# Nanobody design against a BrnT family toxin

The nanobody covers a patch of strands, helix and loop on a BrnT family toxin from Pseudomonadota. The surface is largely hydrophobic, with acidic side chains among the nonpolar ones. All structures and outcomes here are computed predictions, and none has been tested in the laboratory.

Target sequence: MDITYDSVKHDRNIRERGLSFARVAEVDFNTALIFPDTRKEYGETRYIALCYLDGRLHVLCFTETGMGIRVISFRKANAREVKRHGKPQTID

Starting nanobody: QLQLVESGGGLVQAGGSMRLSCAASRNVDFPLMGWHRQAPGKQRELVAKILGNYIRYADSVKGRFTISRDNTKNTVYLQMNSLKVEDTAVYYCAASDFREGKEYWGQGTQVTVSS

Modelled complex:
């Protein structure tokens, strides 16, 4: 399995954001900007991807697995993040 | 069925260099590509992988090996420098198709490092 996630977090993200973690499979990683998440000590290395889904900038937090990733969080980028880092996109 | 095809393996003396190449049989966009290896009697282990601008190396090859990819051809390369006898293994190309949830593996290419 190349994309994995906690089912409880996944279900919550659908309820609260209308966004399934499974949609990470549709992200354009070729244009993503990936960097370490250094905001706190996690006991594991976590990464942030600024990435596009359906033309809209998103923020993906993940950790690596063998030939895959484990999704920790996934959301649309906020207006500040879009302004600072984003390409032109469709705004919901 | 889509296949990954490795090339560039063979025999090399310790301290030497070798470059492996891997191409997909079809032009398919793979987010994650990489190299693994398996020495006789050992488990298959990661050598290097690349996801967008993110690259990870096994500790044993850092500073000696370099992974790169050709974005136009779904081709991944492994430049191996300062080769050691311990690098002797079958090297496998791997790629993940996140949309279909499938991993693809090549048939492997033998790299033999002689002292």
């Amino acid at each position: 399995m190349d994309i994995t996630y906690d089912s409880v977090k996944h279900d919550r993200n659908i309820r609260e954001r209308g966004l399934s973690f499974a949609r990470v499979a549709e992200v354009d990683f070729n244009t993503a900007l990936i960097f370490p998440d250094t905001r706190k000590e996690y006991g594991e290395t976590r990464y942030i991807a600024l990435c596009y889904l359906d033309g809209r900038l998103h923020v993906l937090c993940f950790t690596e697995t063998g030939m895959g990733i484990r999704v920790i969080s996934f959301r649309k980028a906020n207006a500040r993040e879009v302004k600072r880092h984003g390409k032109p996109q469709t705004i919901d | 069925q889509l296949q990954l095809v490795e090339s560039g393996g063979g025999l090399v003396q310790a301290g030497g260099s070798m470059r492996l190449s891997c191409a997909a049989s079809r032009n398919v966009d793979f987010p994650l590509m990489g190299w693994h290896r398996q020495a006789p009697g050992k488990q298959r282990e990661l050598v290097a992988k690349i996801l967008g601008n993110y690259i990870r190396y096994a500790d044993s090859v850092k500073g000696r090996f370099t992974i790169s990819r050709d974005n136009t051809k779904n081709t991944v390369y492994l430049q191996m420098n300062s080769l050691k006898v311990e690098d002797t293994a079958v090297y496998y190309c791997a790629a993940s198709d996140f949309r279909e949830g499938k991993e693809y593996w090549g048939q492997g290419t033998q790299v033999t490092v002689s002292s």

Numbering is sequential along each chain, with no antibody scheme applied. At the start, the binder's CDR2 lays L51, N53 and Y54 over a patch formed by target F29, I34, Y47 and F62, while its K49 and R56 form salt bridges with target E64. Binder L32, H36, A94 and E103 surround target M67, and F98 in CDR3 lies against target D2, I3, A25 and F29. Each step edits the parent, meaning the best design so far, and is compared with it.

Step 1. The edits are R56S in CDR2 and S96A and R99K in CDR3. R56 pairs with target E64, S96 hydrogen-bonds to the backbone of target M67, and R99 grazes target A25 and E26. Predicted affinity is lower, and the parent stays. K99 sits much as the arginine did, but the salt bridge and hydrogen bond are gone. Either loss could be responsible.

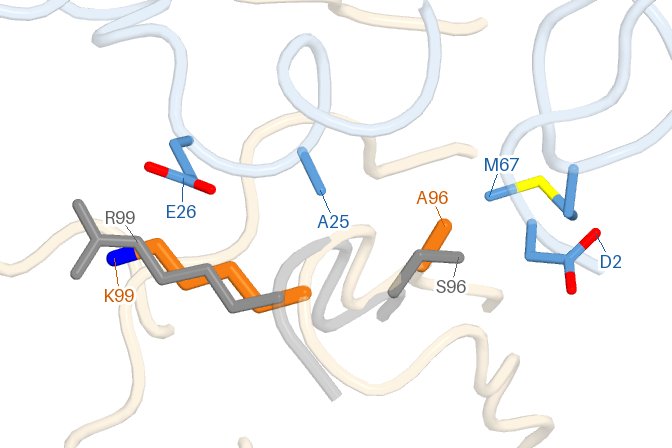
S96A and R99K near target D2, A25, E26 and M67, with old side chains gray, new ones orange and target residues blue. These views use one predicted model apiece and draw its polar contacts as dashes; a bond that most other predictions lack is treated as absent in the text.

Step 2. G101F replaces a CDR3 glycine that just reaches target D2. The modelled interaction gets much weaker. The new ring rests on target M1, so the contacts alone do not explain the drop; a bulky hydrophobe may suit this loop position poorly.

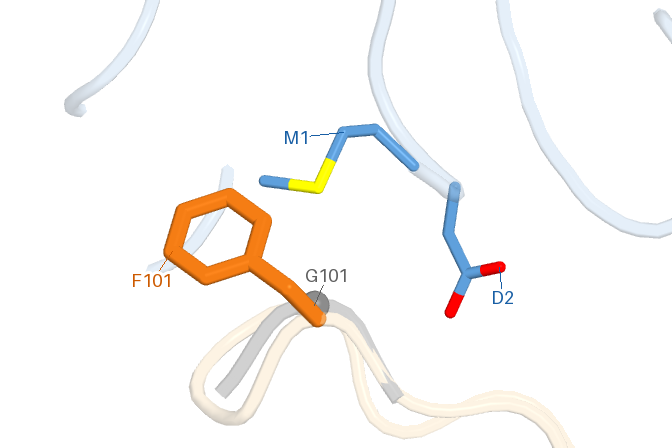
G101F beside target M1 and D2.

Step 3. G101D changes the same glycine next to target D2. This is predicted to be beneficial, and the variant becomes the parent. D101 lies against target M1 and hydrogen-bonds to the backbone of target D2, which also gains a bond from the backbone of binder K102. Binder Y54 now packs against target E64. The added bonds plausibly outweigh the repulsion between the two aspartates.

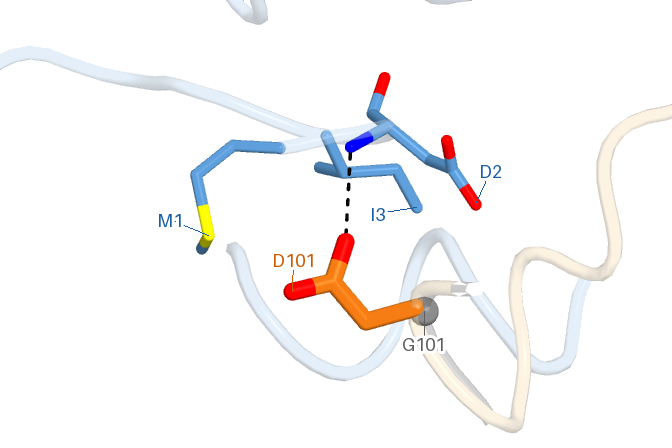
G101D with target M1, D2 and I3.

Step 4. Y54W enlarges a CDR2 tyrosine that rests on target I34, Y47 and E64 and hydrogen-bonds to the last two. Predicted affinity is about the same, so the edit is not kept. Tryptophan reaches target F62 but gives up those bonds, while binder L51 and N53 lose their packing with target F62 and I34, respectively. Gains and losses seem to cancel.

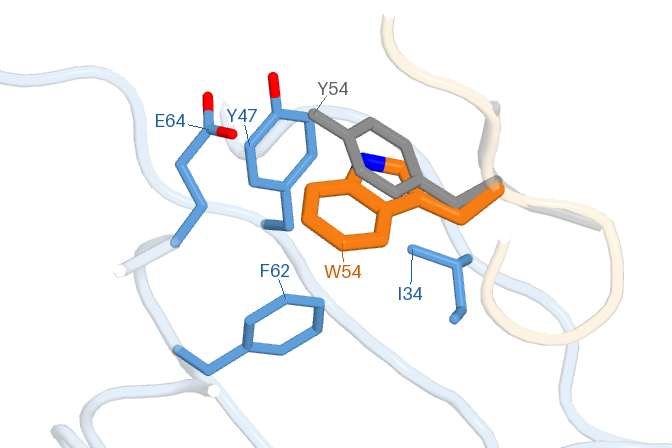
Y54W among target I34, Y47, F62 and E64.

Step 5. G34L in CDR1 joins N53T and Y54W. G34 skims target M67, N53 lies against target I34 and bonds to its backbone, and Y54 covers target I34, Y47 and E64. The set is predicted to be strongly deleterious. Although L34 meets target M67 and W54 extends to target F62 and I69, T53 loses the backbone bond, and binder P31, L32 and L51 each lose packing. The combination may seat the binder less snugly.

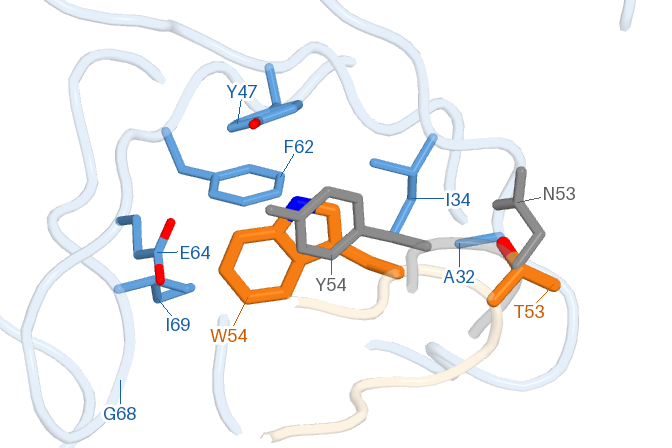
Y54W and N53T with target A32, I34, Y47, F62, E64 and I69.

Step 6. G34L is now made alone, at the glycine bordering target M67. The modelled interaction is essentially unchanged, and the parent is retained. Binder L34 and W105 pack against that methionine while binder H36 stops doing so, which looks like an even exchange.

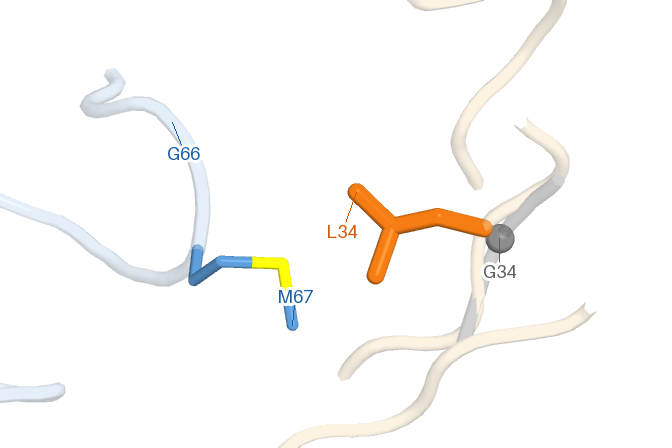
G34L next to target G66 and M67.

Step 7. L51F alters the CDR2 leucine nestled among target F29, I34 and F62. Predicted affinity is far lower. The variant cannot be placed reliably on the target, so its contacts are unknown. A rigid aromatic ring may not fit the space that leucine fills.

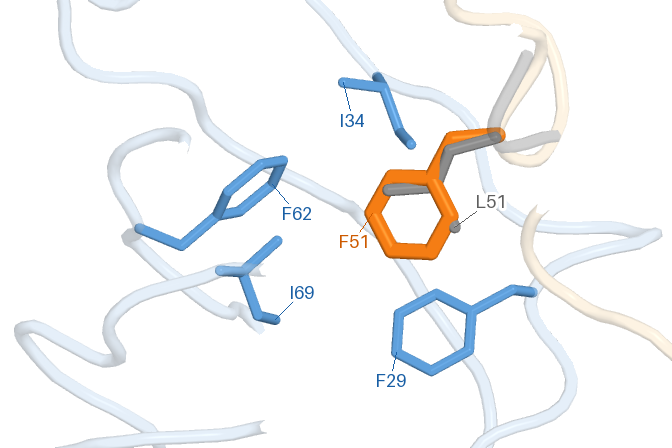
L51F with target F29, I34, F62 and I69.

Step 8. N53V replaces the CDR2 asparagine that touches target I34 and bonds to its backbone. The modelled interaction gets far weaker, and no dependable binding arrangement emerges. Valine has no side-chain group for hydrogen bonding, which may make it a poor neighbor for exposed target backbone.

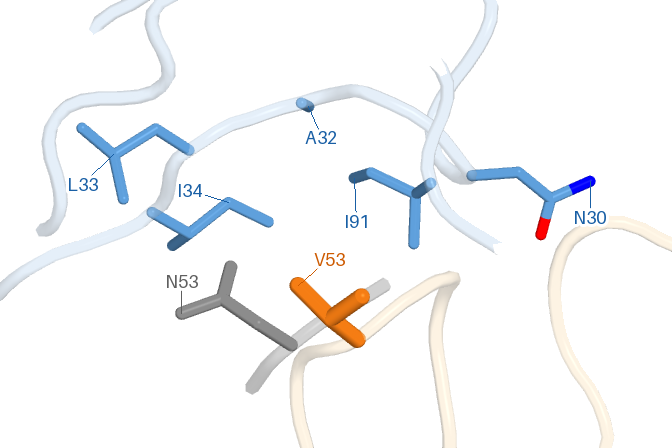
N53V near target N30, A32, L33 and I34.

Step 9. R99Y changes a CDR3 arginine that, in this parent, leans on target E26. The edit is predicted to be highly deleterious. The binder's placement becomes uncertain, but a flexible, positive side chain plausibly suits the nearby glutamate better than a neutral ring does.

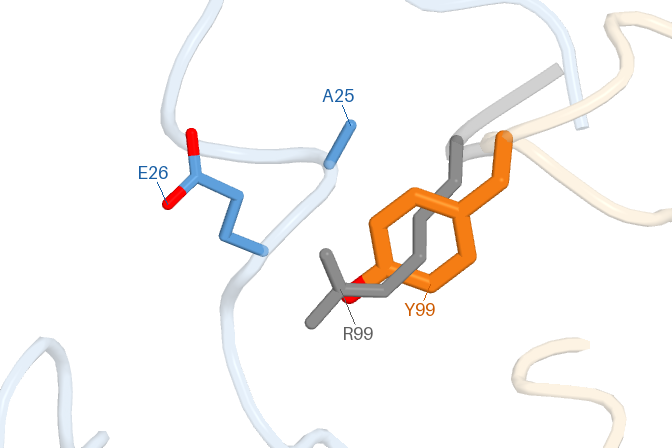
R99Y beside target A25 and E26.

Step 10. F30L in CDR1 accompanies N53T and Y54W. F30 has no lasting target contact, N53 bonds to the backbone of target I34, and Y54 lies on target I34, Y47 and E64. Together they are predicted to be neutral and are not carried forward. L30 stays off the target, T53 only brushes target A32, and W54 keeps the packing without the hydrogen bonds. Binder D29 loses its bond to target N30. The asparagine's backbone bond thus appears dispensable in this setting.

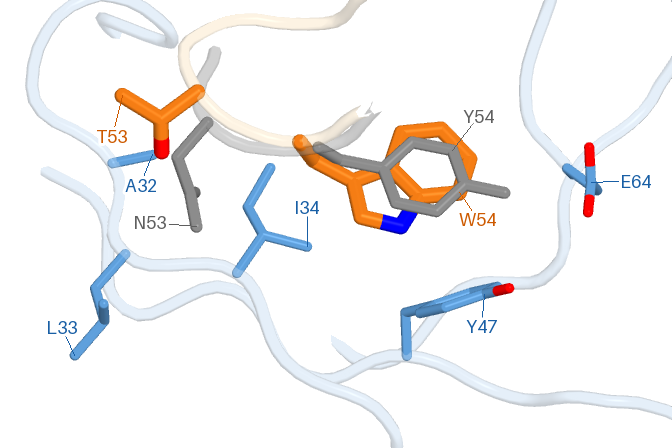
Y54W and N53T with target A32, L33, I34, Y47 and E64.

Step 11. L51V shortens the leucine that contacts target F29, I34 and F62. Predicted affinity falls sharply, and the complex has no trustworthy geometry. Since both a larger and a smaller hydrophobe fare badly, this site probably depends on leucine's particular length and shape.

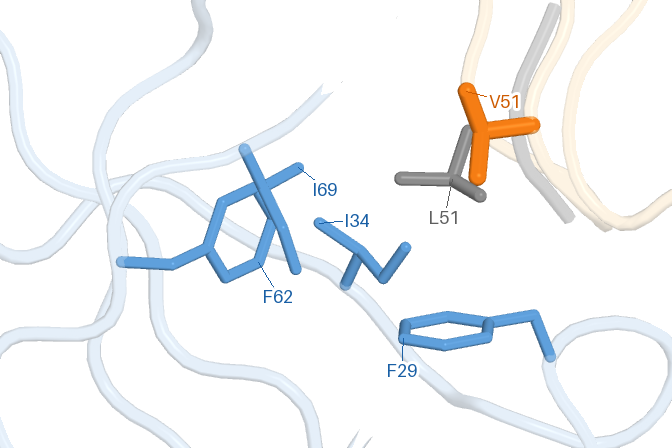
L51V overlaid on the parent's pose, with target F29, I34, F62 and I69.

Step 12. L32M, Y54W and D97S change one residue in each CDR. L32 touches target M67, Y54 packs and bonds around target I34, Y47 and E64, and D97 grazes target D2. Predicted affinity is higher, and all three edits enter the parent. M32 spans target M67 and G68, W54 keeps the packing and a bond to target Y47, and S97 remains peripheral. Binder F98 gains contact with target G68, and binder R99 bonds to the backbone of target E26. Methionine's reach or less negative charge near target D2 may help, but neither edit is isolated.

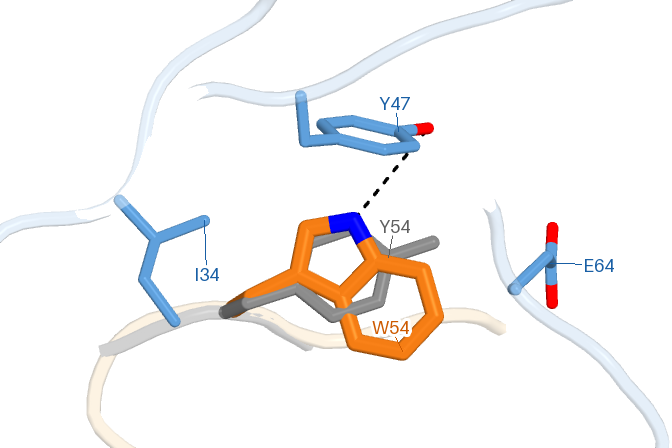
Y54W against target I34, Y47 and E64.

Step 13. G34L and N53T come with I55E in CDR2. G34 lies at the edge of target M67, N53 bonds to target I34, and I55 makes no consistent contact. The modelled interaction gets much weaker. L34 packs against target M67, T53 loses the backbone bond, and E55 stays clear of the target. In CDR3, F98 lets go of target G68 and R99 of target E26, suggesting a disturbance that spreads beyond the edited sites.

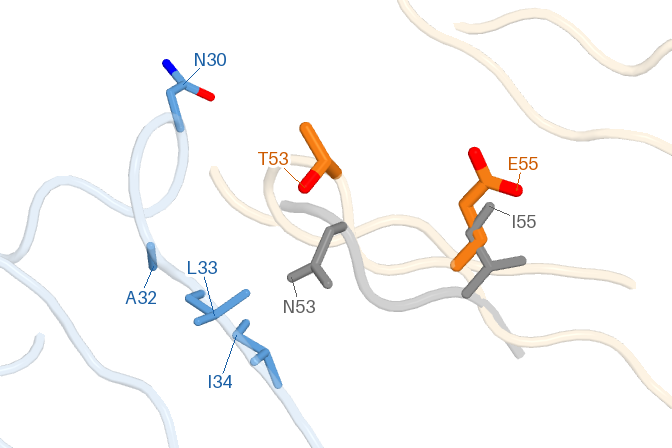
N53T and I55E near target N30, A32, L33 and I34.

Step 14. The reversion M32L is combined with G34L and N53T. M32 covers target M67 and G68, G34 skims target M67, and N53 holds the backbone of target I34. Predicted affinity is much lower. L32 hardly reaches the target, L34 meets target M67, and T53 bonds to the backbone of target A32 instead. Binder K49 loses its bond to target G66. Steps 5 and 13 also pair G34L with N53T, so these two edits may be incompatible.

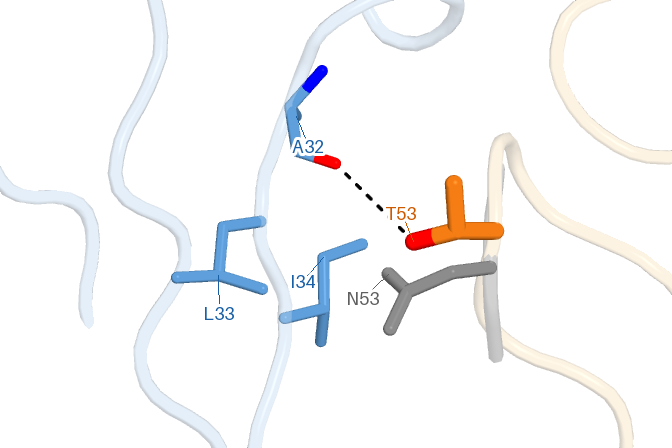
N53T alongside target A32, L33 and I34.

Step 15. P31I in CDR1 is made with S96L and S97H in CDR3. P31 rests on target F29, S96 bonds to the backbone of target M67, and S97 lightly touches target D2. The trio is predicted to be severely deleterious, with no reliable bound structure. Losing proline's rigidity or crowding the serine positions could be the cause.

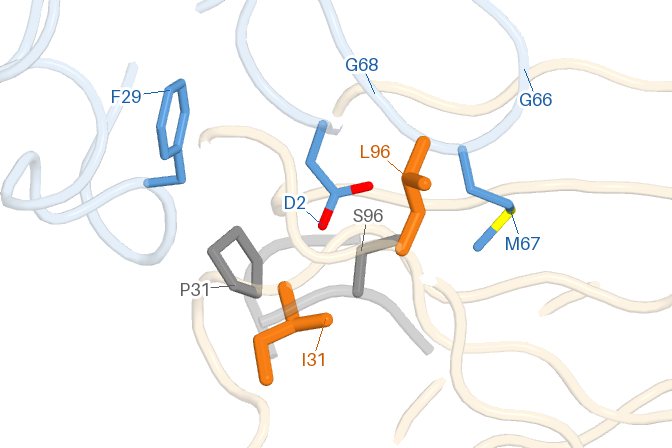
S96L and P31I overlaid on the parent's pose, with target D2, F29 and M67.

Step 16. The edits are F30L, G34L and F98Y. F30 has no steady partner, G34 borders target M67, and F98 contacts target D2, I3, A25, F29 and G68. The modelled interaction gets stronger, making this the new parent. L30 remains out of contact, L34 packs against target M67, and Y98 settles on target I3 and A25. Binder P31 moves from target F29 to target M1, which binder M32 also reaches, while binder H36 and L51 lose some packing. The gain may come from repacking around the target's N-terminus, though no single edit can be credited.

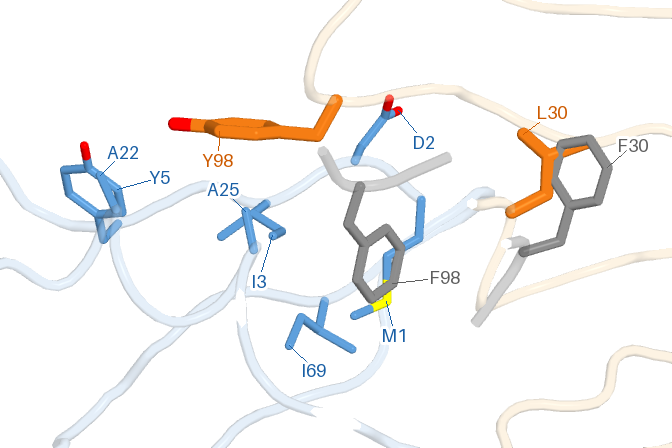
F98Y and F30L with target M1, I3, Y5, A22 and A25.

Step 17. N53D and R56N are combined with Y98N. In this parent, N53 only grazes target A32, R56 bonds to target Y47 and pairs with target E64, and Y98 lies on target I3 and A25. Predicted affinity drops steeply. D53 makes only glancing contacts, N56 hydrogen-bonds to target E64, and N98 bonds to the backbone of target M1. These bonds probably cannot replace a salt bridge and aromatic packing.

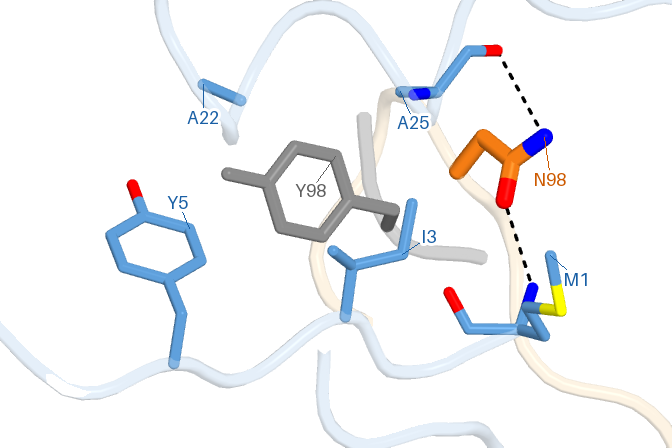
Y98N among target M1, I3, Y5, A22 and A25.

Step 18. A95L enlarges a CDR3 alanine in marginal contact with target M67. The edit is predicted to be strongly deleterious. No convincing placement is found; there may be too little room for leucine at the base of the loop.

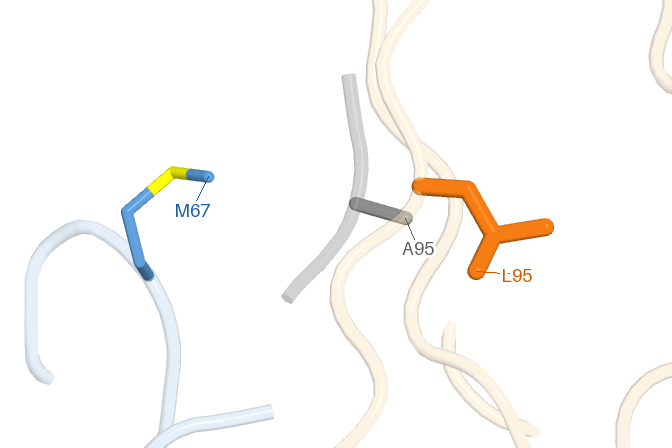
A95L near target M67.

Step 19. M32S and L34V in CDR1 accompany G52H in CDR2. M32 touches target M1, M67 and G68, L34 presses on target M67, and G52 skirts target F29 and N30. The modelled interaction gets far weaker, and the new contacts cannot be assigned. The shorter side chains may uncover target M67, or histidine may strain the CDR2 turn.

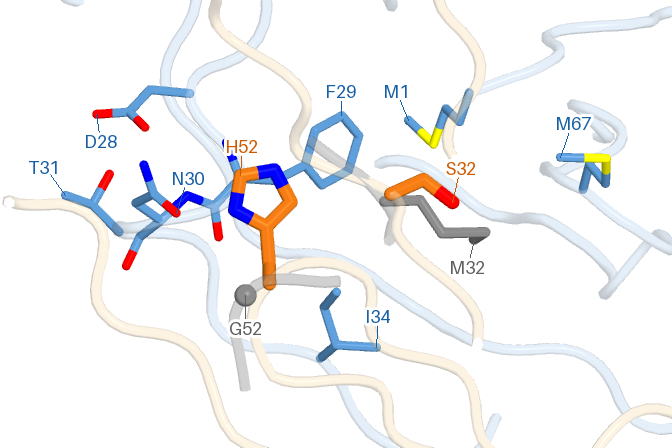
M32S and G52H overlaid on the parent's pose, with target M1, F29, N30 and M67.

The best design is the one from step 16, whose predicted affinity is far higher than that of the start. It carries F30L, L32M, G34L, Y54W, D97S, F98Y and G101D, and its interface is modelled with confidence.

Final nanobody: QLQLVESGGGLVQAGGSMRLSCAASRNVDLPMMLWHRQAPGKQRELVAKILGNWIRYADSVKGRFTISRDNTKNTVYLQMNSLKVEDTAVYYCAASSYREDKEYWGQGTQVTVSS

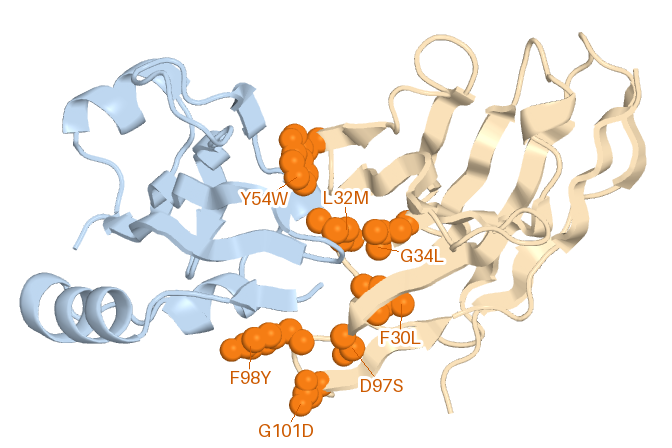
The final complex, with the target pale blue, the binder pale orange and side chains that differ from the start as orange spheres.

The predictions favor a binder that encloses target M67 and reaches target M1 with nonpolar side chains, here P31, M32 and L34. In CDR2 they favor leucine at 51 against target F29 and I34, tyrosine or tryptophan at 54 over target I34 and Y47, and positive K49 and R56 around target E64. In CDR3 they favor a small hydrogen-bonding residue at 96, an aromatic ring at 98 on target I3 and A25, and aspartate at 101, despite the nearby target D2.

On the binder, the predictions argue against resizing L51, placing valine at 53, or putting bulky hydrophobic or aromatic residues at 95, 99 or 101. Less directly, since the evidence comes from combined edits, they disfavor pairing L34 with T53, removing the charge at 56, and stripping away the packing at 32 or 98.